Fitting an antibody to a DUF7668 domain

How can an antibody cover exposed valines and a leucine without stranding the charged groups beside them? That was the problem posed by this site on a DUF7668 domain-containing protein from Alphaproteobacteria. Burying hydrocarbon is favorable, but a charge taken out of water needs a new partner. Every structure and binding outcome here was computed, and none was measured.

The target sequence was: MTEVPVLKDADASHPVPTIWRSSLTHLVEMVAGMLPSEEPGPFAMDDLIRWRSNISRYGASIGGVPDESWETSVVQWMDGYWDVLVDLFSADGQRTDLVMSVQIFESESGYEFKVDSIHVP

The starting Fv, numbered sequentially along each chain, was: VH: EVQLVESGAEVKKPGSSVKVSCMASGGTFSDHTFSWVRQAPGQGLEWMGGIYPLKNMKNYAQKFQGRVTITADASTSTVYMELSSLRSEDTAVYYCARHGPPDDEEPSYFALGVWGQGTTVTVSS VL: QSALTQPASLSGSPGQSITISCSGSSSDLGKNNPVSWYQQHPGKAPKLIIYDNSKRPSGVSDRLSGSKSGTTASLTISGLQAEDEADYYCSSLPGILYFVFGGGTKLTVL

Folding the sequences together gives this model.
């Protein structure tokens, strides 16, 4: 009922697999500035500054990832990695026009996550 | 300012395929989402699927899954829709549309702000 | 069936106001799913008239207004004119790369 599997289907997008959601949430929280003691984490500080500047220019205020985001977010297999679009919500819980694009790669220890961009699709 | 120009009308036999093109001009292409919407004679609008060319991400309405393929070519700023195994019920006008308001004054991808002129596809034996 | 429900037809007299309703499930038309509206005259492509529940694109008359409450959206046309005679569709985007329409409303101006 609640488990969304990892799929390698290059022909269409699918709901975001359940096993990635906590990691994706953590990445959004980091970009949103909610975890200052962990900065810069896996990011170059220049990337964080640029993404936050882009969010500000769009007039958006980004918060955490509510459960509703997983009803609208999508992933697609790209023959070697997955592209995820995480639907971004404001700090007061409203859906924004912005998505965070994350590339996900298989590794021996599980999955590696690379934030690519924040934009309006 | 942004314009979508679709390919010309098609007459097809049942069981064949059709591929409709939609060329965008007057704006950036790859970072906008595009949809295909059809309208059978006397019927309402029916969303078929969409594509986000920047990531080559796509999705289809369940009704068309397995028969429709949507692709994009950034070098020509063109989106394509191919519908296979055609039946008489597929007789319709096929529209491409770009997401976002027409003027890009406010970025919002929740709406179809720019529409092509429509391509009439007639399926008859 | 359409994901969003609209009346099949409505009519009004010149100068009147009329409201077209659009309803759906919470997943299709809930708080996180902005509604848009399209006007289509015979033989023409649809034209976006309302987006983000209530915003008008440039060039759309302020006689047209939109609102949304709960899982119901409304398009109101005030001061009806002959040119308002058209088909009207509501829509939402329940997920990234997933779009739905209402069944459409034929508006007749008598």
């Amino acid at each position: 009922m609640t488990e969304v599997p990892v799929l390698k289907d290059a022909d269409a997008s699918h709901p975001v697999p359940t096993i990635w959601r906590s990691s994706l949430t953590h990445l959004v929280e980091m970009v949103a500035g909610m975890l200052p003691s962990e900065e810069p984490g896996p990011f170059a500080m220049d990337d964080l500054i640029r993404w936050r500047s882009n969010i500000s220019r769009y007039g958006a205020s980004i918060g955490g990832v509510p459960d509703e985001s997983w009803e609208t977010s999508v992933v697609q297999w790209m023959d070697g990695y997955w592209d995820v679009l995480v639907d971004l919500f404001s700090a007061d819980g409203q859906r924004t026009d912005l998505v965070m694009s994350v590339q996900i790669f298989e590794s021996e220890s599980g999955y590696e996550f690379k934030v690519d961009s924040i934009h309006v699709p | 300012e942004v314009q979508l120009v679709e390919s010309g009308a098609e007459v097809k036999k049942p069981g064949s395929s059709v591929k409709v093109s939609c060329m965008a001009s007057g704006g950036t292409f790859s970072d906008h989402t595009f949809s295909w919407v059809r309208q059978a004679p006397g019927q309402g609008l029916e969303w078929m699927g969409g594509i986000y060319p920047l990531k080559n991400m796509k999705n289809y309405a369940q009704k068309f899954q397995g028969r429709v393929t949507i692709t994009a070519d950034a070098s020509t700023s063109t989106v394509y829709m191919e519908l296979s195994s055609l039946r008489s019920e597929d007789t319709a006008v096929y529209y491409c549309a770009r997401h976002g308001p027409p003027d890009d004054e406010e970025p919002s991808y929740f709406a179809l702000g720019v529409w092509g002129q429509g391509t009439t596809v007639t399926v008859s034996s | 069936q359409s994901a969003l429900t609209q009346p099949a037809s409505l009519s009004g007299s010149p100068g009147q106001s009329i409201t077209i309703s659009c309803s759906g499930s919470s997943s299709d038309l809930g708080k996180n799913n902005p509604v848009s509206w399209y006007q289509q005259h015979p033989g023409k492509a649809p034209k976006l008239i309302i987006y983000d529940n209530s915003k008008r694109p440039s060039g759309v008359s302020d006689r047209l207004s939109g609102s949304k409450s709960g899982t119901t959206a409304s398009l109101t046309i005030s001061g009806l004119q002959a040119e308002d005679e058209a088909d009207y569709y509501c829509s939402s985007l329940p997920g990234i790369l997933y779009f739905v329409f209402g069944g459409g409303t034929k508006l007749t101006v008598l």

In the starting model, heavy-chain Met57 and light-chain Ile96 covered target Val74 and Leu85. The third heavy-chain loop lay against target Asp97, Val120 and Pro121, while the light chain held target Arg95.

The first variant changed heavy-chain glutamate 105 to arginine and phenylalanine 110 to histidine, for a predicted gain. Position 105 had no steady target contact in either form. The phenylalanine had rested against target Arg95, Thr96 and Asp97, whereas histidine packed against Asp97 and hydrogen-bonded to it and to the Thr96 backbone. Heavy-chain Ser108 and the Tyr109 backbone also gained bonds to Asp97. A polar ring plausibly suited that carboxylate, though neither substitution was tested alone. Both entered the incumbent, the best design so far.

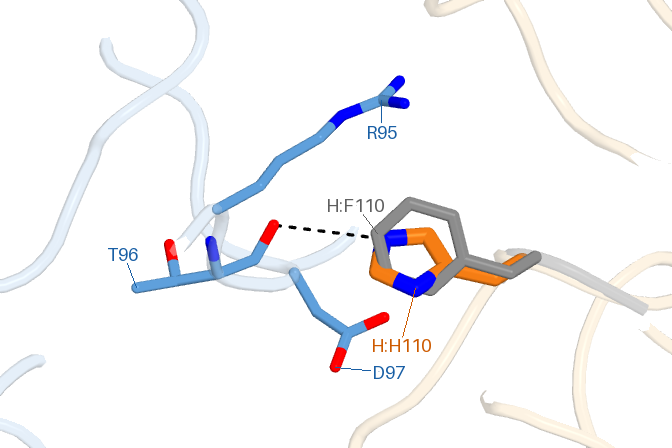
Heavy-chain phenylalanine 110 (old, gray) to histidine (new, orange), with target Arg95, Thr96 and Asp97 in blue. Each close-up shows one of several predicted models, with close polar atoms joined by dashes; some don't hold up in repeat predictions, and the text doesn't count them.

Returning heavy-chain histidine 110 to phenylalanine, with light-chain glycine 95 to serine, was expected to reduce affinity. Serine added packing against target Thr72, but the hydrogen bonds from heavy-chain residues 108 through 110 to target Asp97 disappeared. That supported a role for the polar network, and the incumbent stayed.

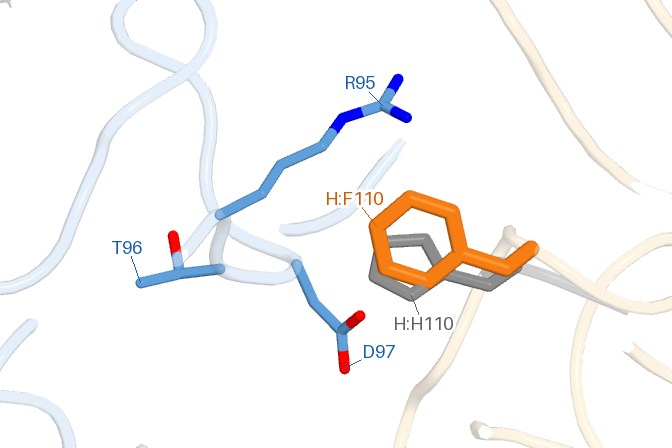
Heavy-chain histidine 110 to phenylalanine, beside target Arg95, Thr96 and Asp97.

Heavy-chain serine 108 to leucine, with light-chain leucine 97 to glutamine, brought a large predicted loss. Position 108 traded its hydrogen bond to target Asp97 for nonpolar contact with Val120, and light-chain position 97 lost a glancing contact with target Ser13. The new packing may have been poor compensation for depriving a carboxylate of a donor.

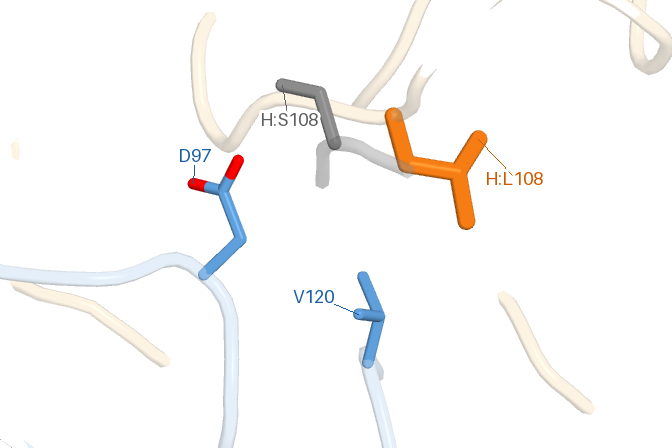
Heavy-chain serine 108 to leucine, with target Asp97 and Val120.

A variant changing heavy-chain threonine 33 to glycine and tyrosine 109 to aspartate was expected to be a much weaker binder. Tyrosine had spanned target Asp97, Val120 and Pro121. Aspartate kept only the Pro121 packing and put a negative charge near Asp97, a likely source of repulsion. Glycine gave up a faint contact with Pro121.

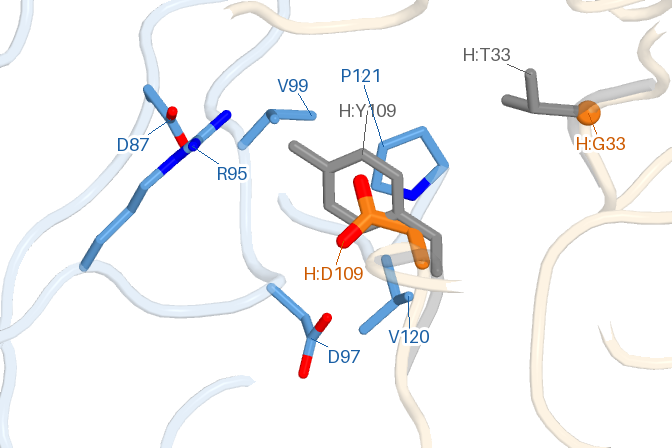
Heavy-chain tyrosine 109 to aspartate and threonine 33 to glycine, with target residues including Asp97, Val120 and Pro121.

Heavy-chain methionine 57 to glutamine and light-chain asparagine 32 to aspartate together produced a large predicted loss. The complex could not be modelled reliably, leaving only the old contacts as clues. Methionine had covered target Val74, Val75, Gln76 and Leu85, a largely nonpolar patch that an amide might suit poorly. Asparagine had lain against target Phe89 and Arg95.

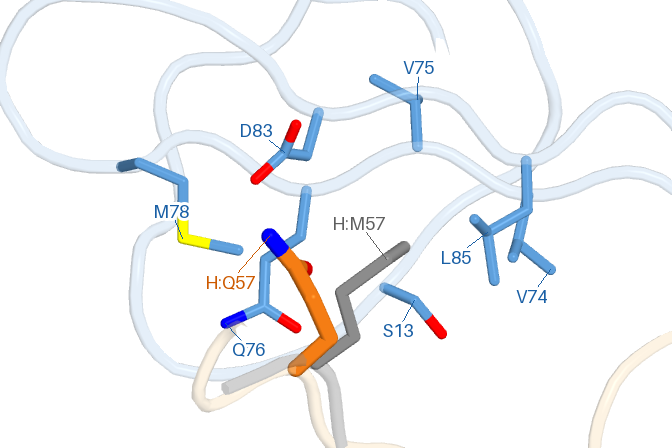
Heavy-chain methionine 57 to glutamine, overlaid on the earlier pose near target Val74, Val75, Gln76 and Leu85.

Light-chain leucine 93 to phenylalanine, made alone, was expected to enhance affinity. The backbone hydrogen bond to target Arg95 survived, and the ring added packing against that arginine. Aromatic faces pair well with arginine's flat, positive group, which probably explained the benefit. This variant became the incumbent.

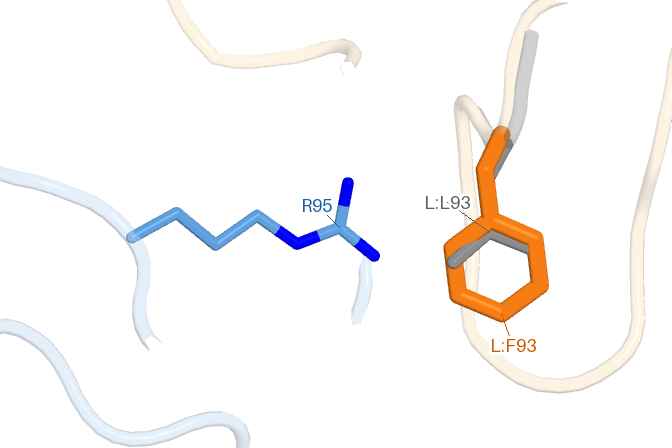
Light-chain leucine 93 to phenylalanine, beside target Arg95.

Changing heavy-chain asparagine 59 to phenylalanine and tyrosine 109 to valine was expected to reduce affinity sharply. Position 59 only grazed target Ser13 either way. Valine lost tyrosine's packing and its backbone bond to target Asp97, and heavy-chain Ser108 also let go of that aspartate. Since valine is neutral, this suggested that reach mattered at 109, apart from charge.

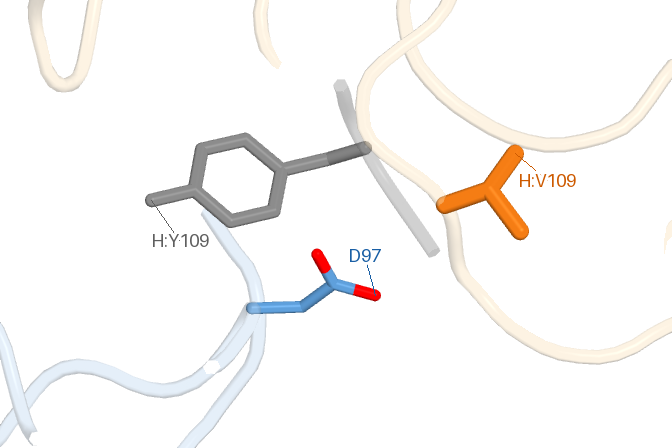
Heavy-chain tyrosine 109 to valine near target Asp97, with the old binder overlaid on the new pose.

Heavy-chain lysine 58 to glutamate, with light-chain phenylalanine 93 back to leucine, gave a large predicted loss. No dependable binding geometry emerged. Lysine had bonded to target Ser13 and Gln76 through its backbone, so those bonds did not explain a side-chain preference. Glutamate might have been repelled by nearby target Asp11, but the variant also surrendered the helpful light-chain ring.

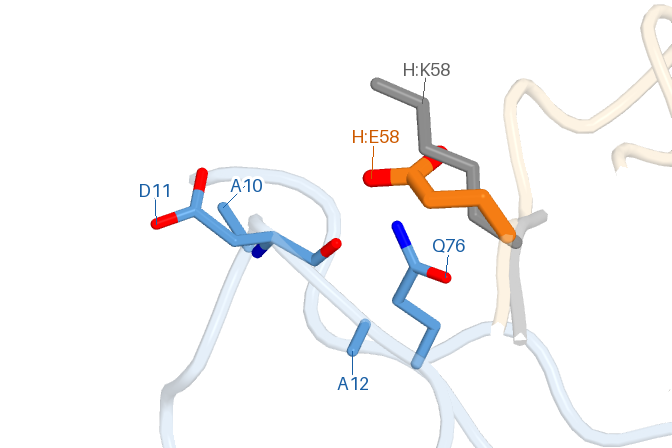
Heavy-chain lysine 58 to glutamate, overlaid on the earlier pose near target Ala10, Asp11, Ala12 and Gln76.

With heavy-chain aspartate 31 to leucine and serine 108 to arginine, the antibody was expected to be a weaker binder. Position 31 remained marginal, while arginine formed a salt bridge with target Asp97 and a hydrogen bond to Tyr58. These attractive contacts did not explain the result, although confining a long, charged side chain may have carried a cost.

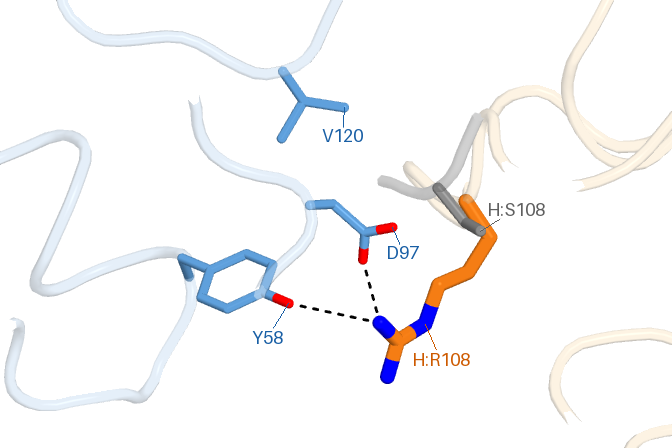
Heavy-chain serine 108 to arginine, with target Tyr58, Asp97 and Val120.

Pairing heavy-chain lysine 55 to tyrosine with light-chain proline 94 to aspartate led to a large predicted loss. The antibody's placement became uncertain. Lysine had hydrogen-bonded to target Ser101 and formed a salt bridge with Asp116, which neutral tyrosine could not reproduce. Replacing proline might also have loosened its loop or brought an acid near target Glu71.

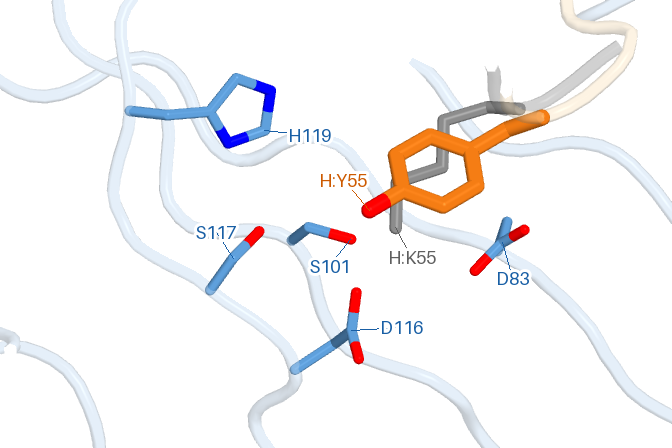
Heavy-chain lysine 55 to tyrosine, overlaid on the earlier pose near target Asp83, Ser101 and Asp116.

Heavy-chain proline 107 to tyrosine, with light-chain proline 94 to leucine, was expected to reduce affinity. Tyrosine kept contact with target Tyr58 but lost Val120, and leucine stayed peripheral. Heavy-chain Ser108 and His110 lost their hydrogen bonds to target Asp97, suggesting an unfavorable shift of the loop despite new contacts elsewhere.

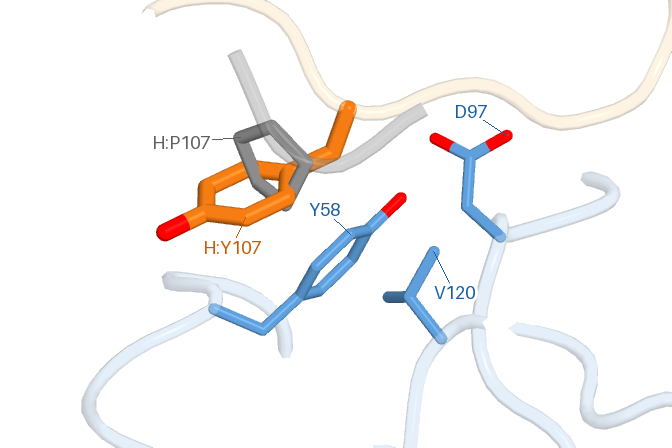
Heavy-chain proline 107 to tyrosine, with target Tyr58, Asp97 and Val120.

For heavy-chain asparagine 56 to phenylalanine and histidine 110 to asparagine, the predicted loss was large. Position 56 kept its backbone bond to target Gln76. Asparagine at 110 still bonded to target Asp97 but no longer packed against it. Histidine may have been valuable for doing both, though these modest changes hardly accounted for so steep a fall.

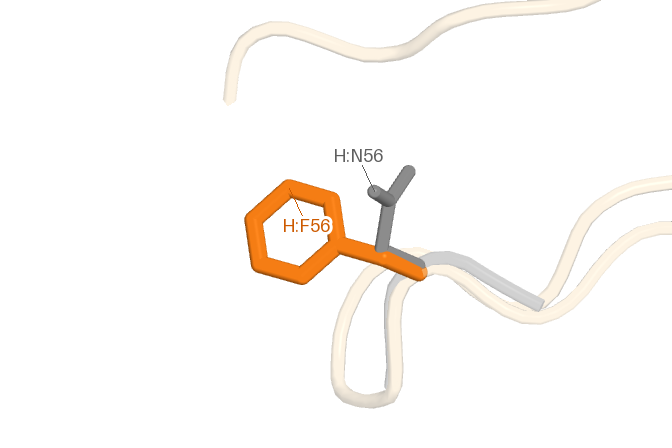
Heavy-chain asparagine 56 to phenylalanine, with no target residue close enough to draw.

Heavy-chain proline 107 to glutamine and light-chain glycine 95 to arginine yielded a predicted gain. Unlike tyrosine, glutamine preserved packing against both target Tyr58 and Val120. The new arginine settled against target Thr72, and heavy-chain Asn59 gained a hydrogen bond to target Ser13. Adding contact while sparing the Asp97 network probably helped, though the credit could not be divided. Both substitutions joined the incumbent.

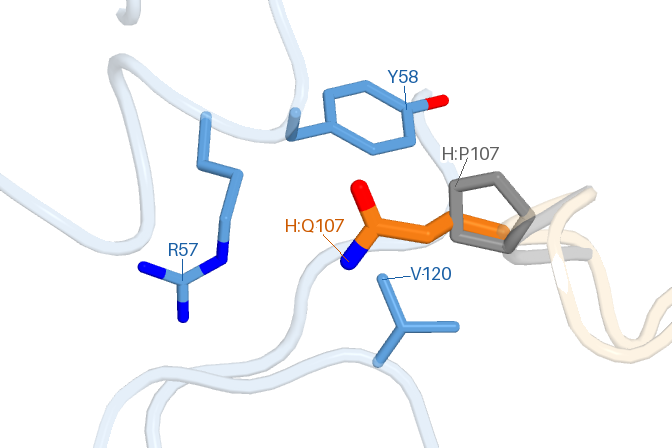
Heavy-chain proline 107 to glutamine, with target Arg57, Tyr58 and Val120.

Heavy-chain aspartate 31 to glutamate left predicted affinity essentially unchanged. Both acids merely brushed target Pro121, so the extra length apparently found nothing useful to reach. The incumbent was retained.

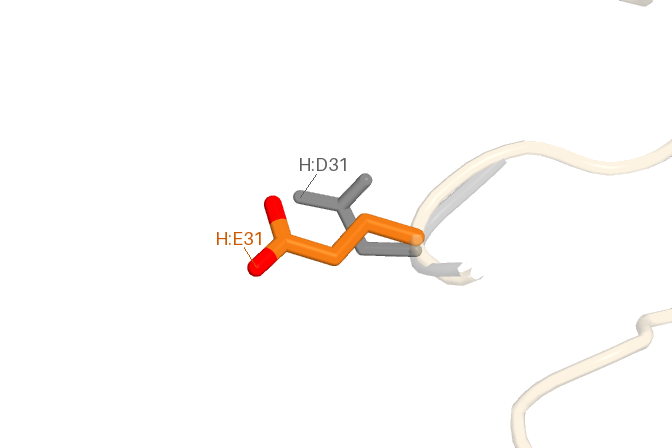
Heavy-chain aspartate 31 to glutamate, with no target residue near enough to show.

The best design therefore carried heavy-chain Arg105, Gln107 and His110 with light-chain Phe93 and Arg95. Its interface was modelled with confidence, and it was expected to be a much stronger binder than the start.

Its sequence was: VH: EVQLVESGAEVKKPGSSVKVSCMASGGTFSDHTFSWVRQAPGQGLEWMGGIYPLKNMKNYAQKFQGRVTITADASTSTVYMELSSLRSEDTAVYYCARHGPPDDREQSYHALGVWGQGTTVTVSS VL: QSALTQPASLSGSPGQSITISCSGSSSDLGKNNPVSWYQQHPGKAPKLIIYDNSKRPSGVSDRLSGSKSGTTASLTISGLQAEDEADYYCSSFPRILYFVFGGGTKLTVL

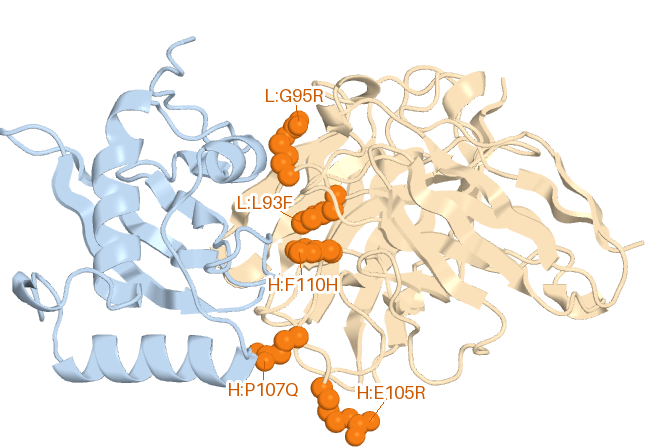
The final complex, with the target pale blue, the binder pale orange and the changed side chains as orange spheres.

What did this target want? Around its Asp97, the predictions favored a small hydrogen-bond donor at heavy-chain 108, a large aromatic at 109 and a polar ring at 110, with 107 touching both target Tyr58 and Val120. They favored an aromatic at light-chain 93 against target Arg95, the only gain traced to a single substitution, and accommodated arginine at light-chain 95 beside target Thr72. The preferred models kept nonpolar heavy-chain Met57 and light-chain Ile96 over target Val74 and Leu85, and positive heavy-chain Lys55 beside target Asp116. With the caution that paired substitutions require, the predictions argued against acids near the target's acids, polar replacements over its nonpolar patch, and extra packing bought at the expense of hydrogen bonds to Asp97.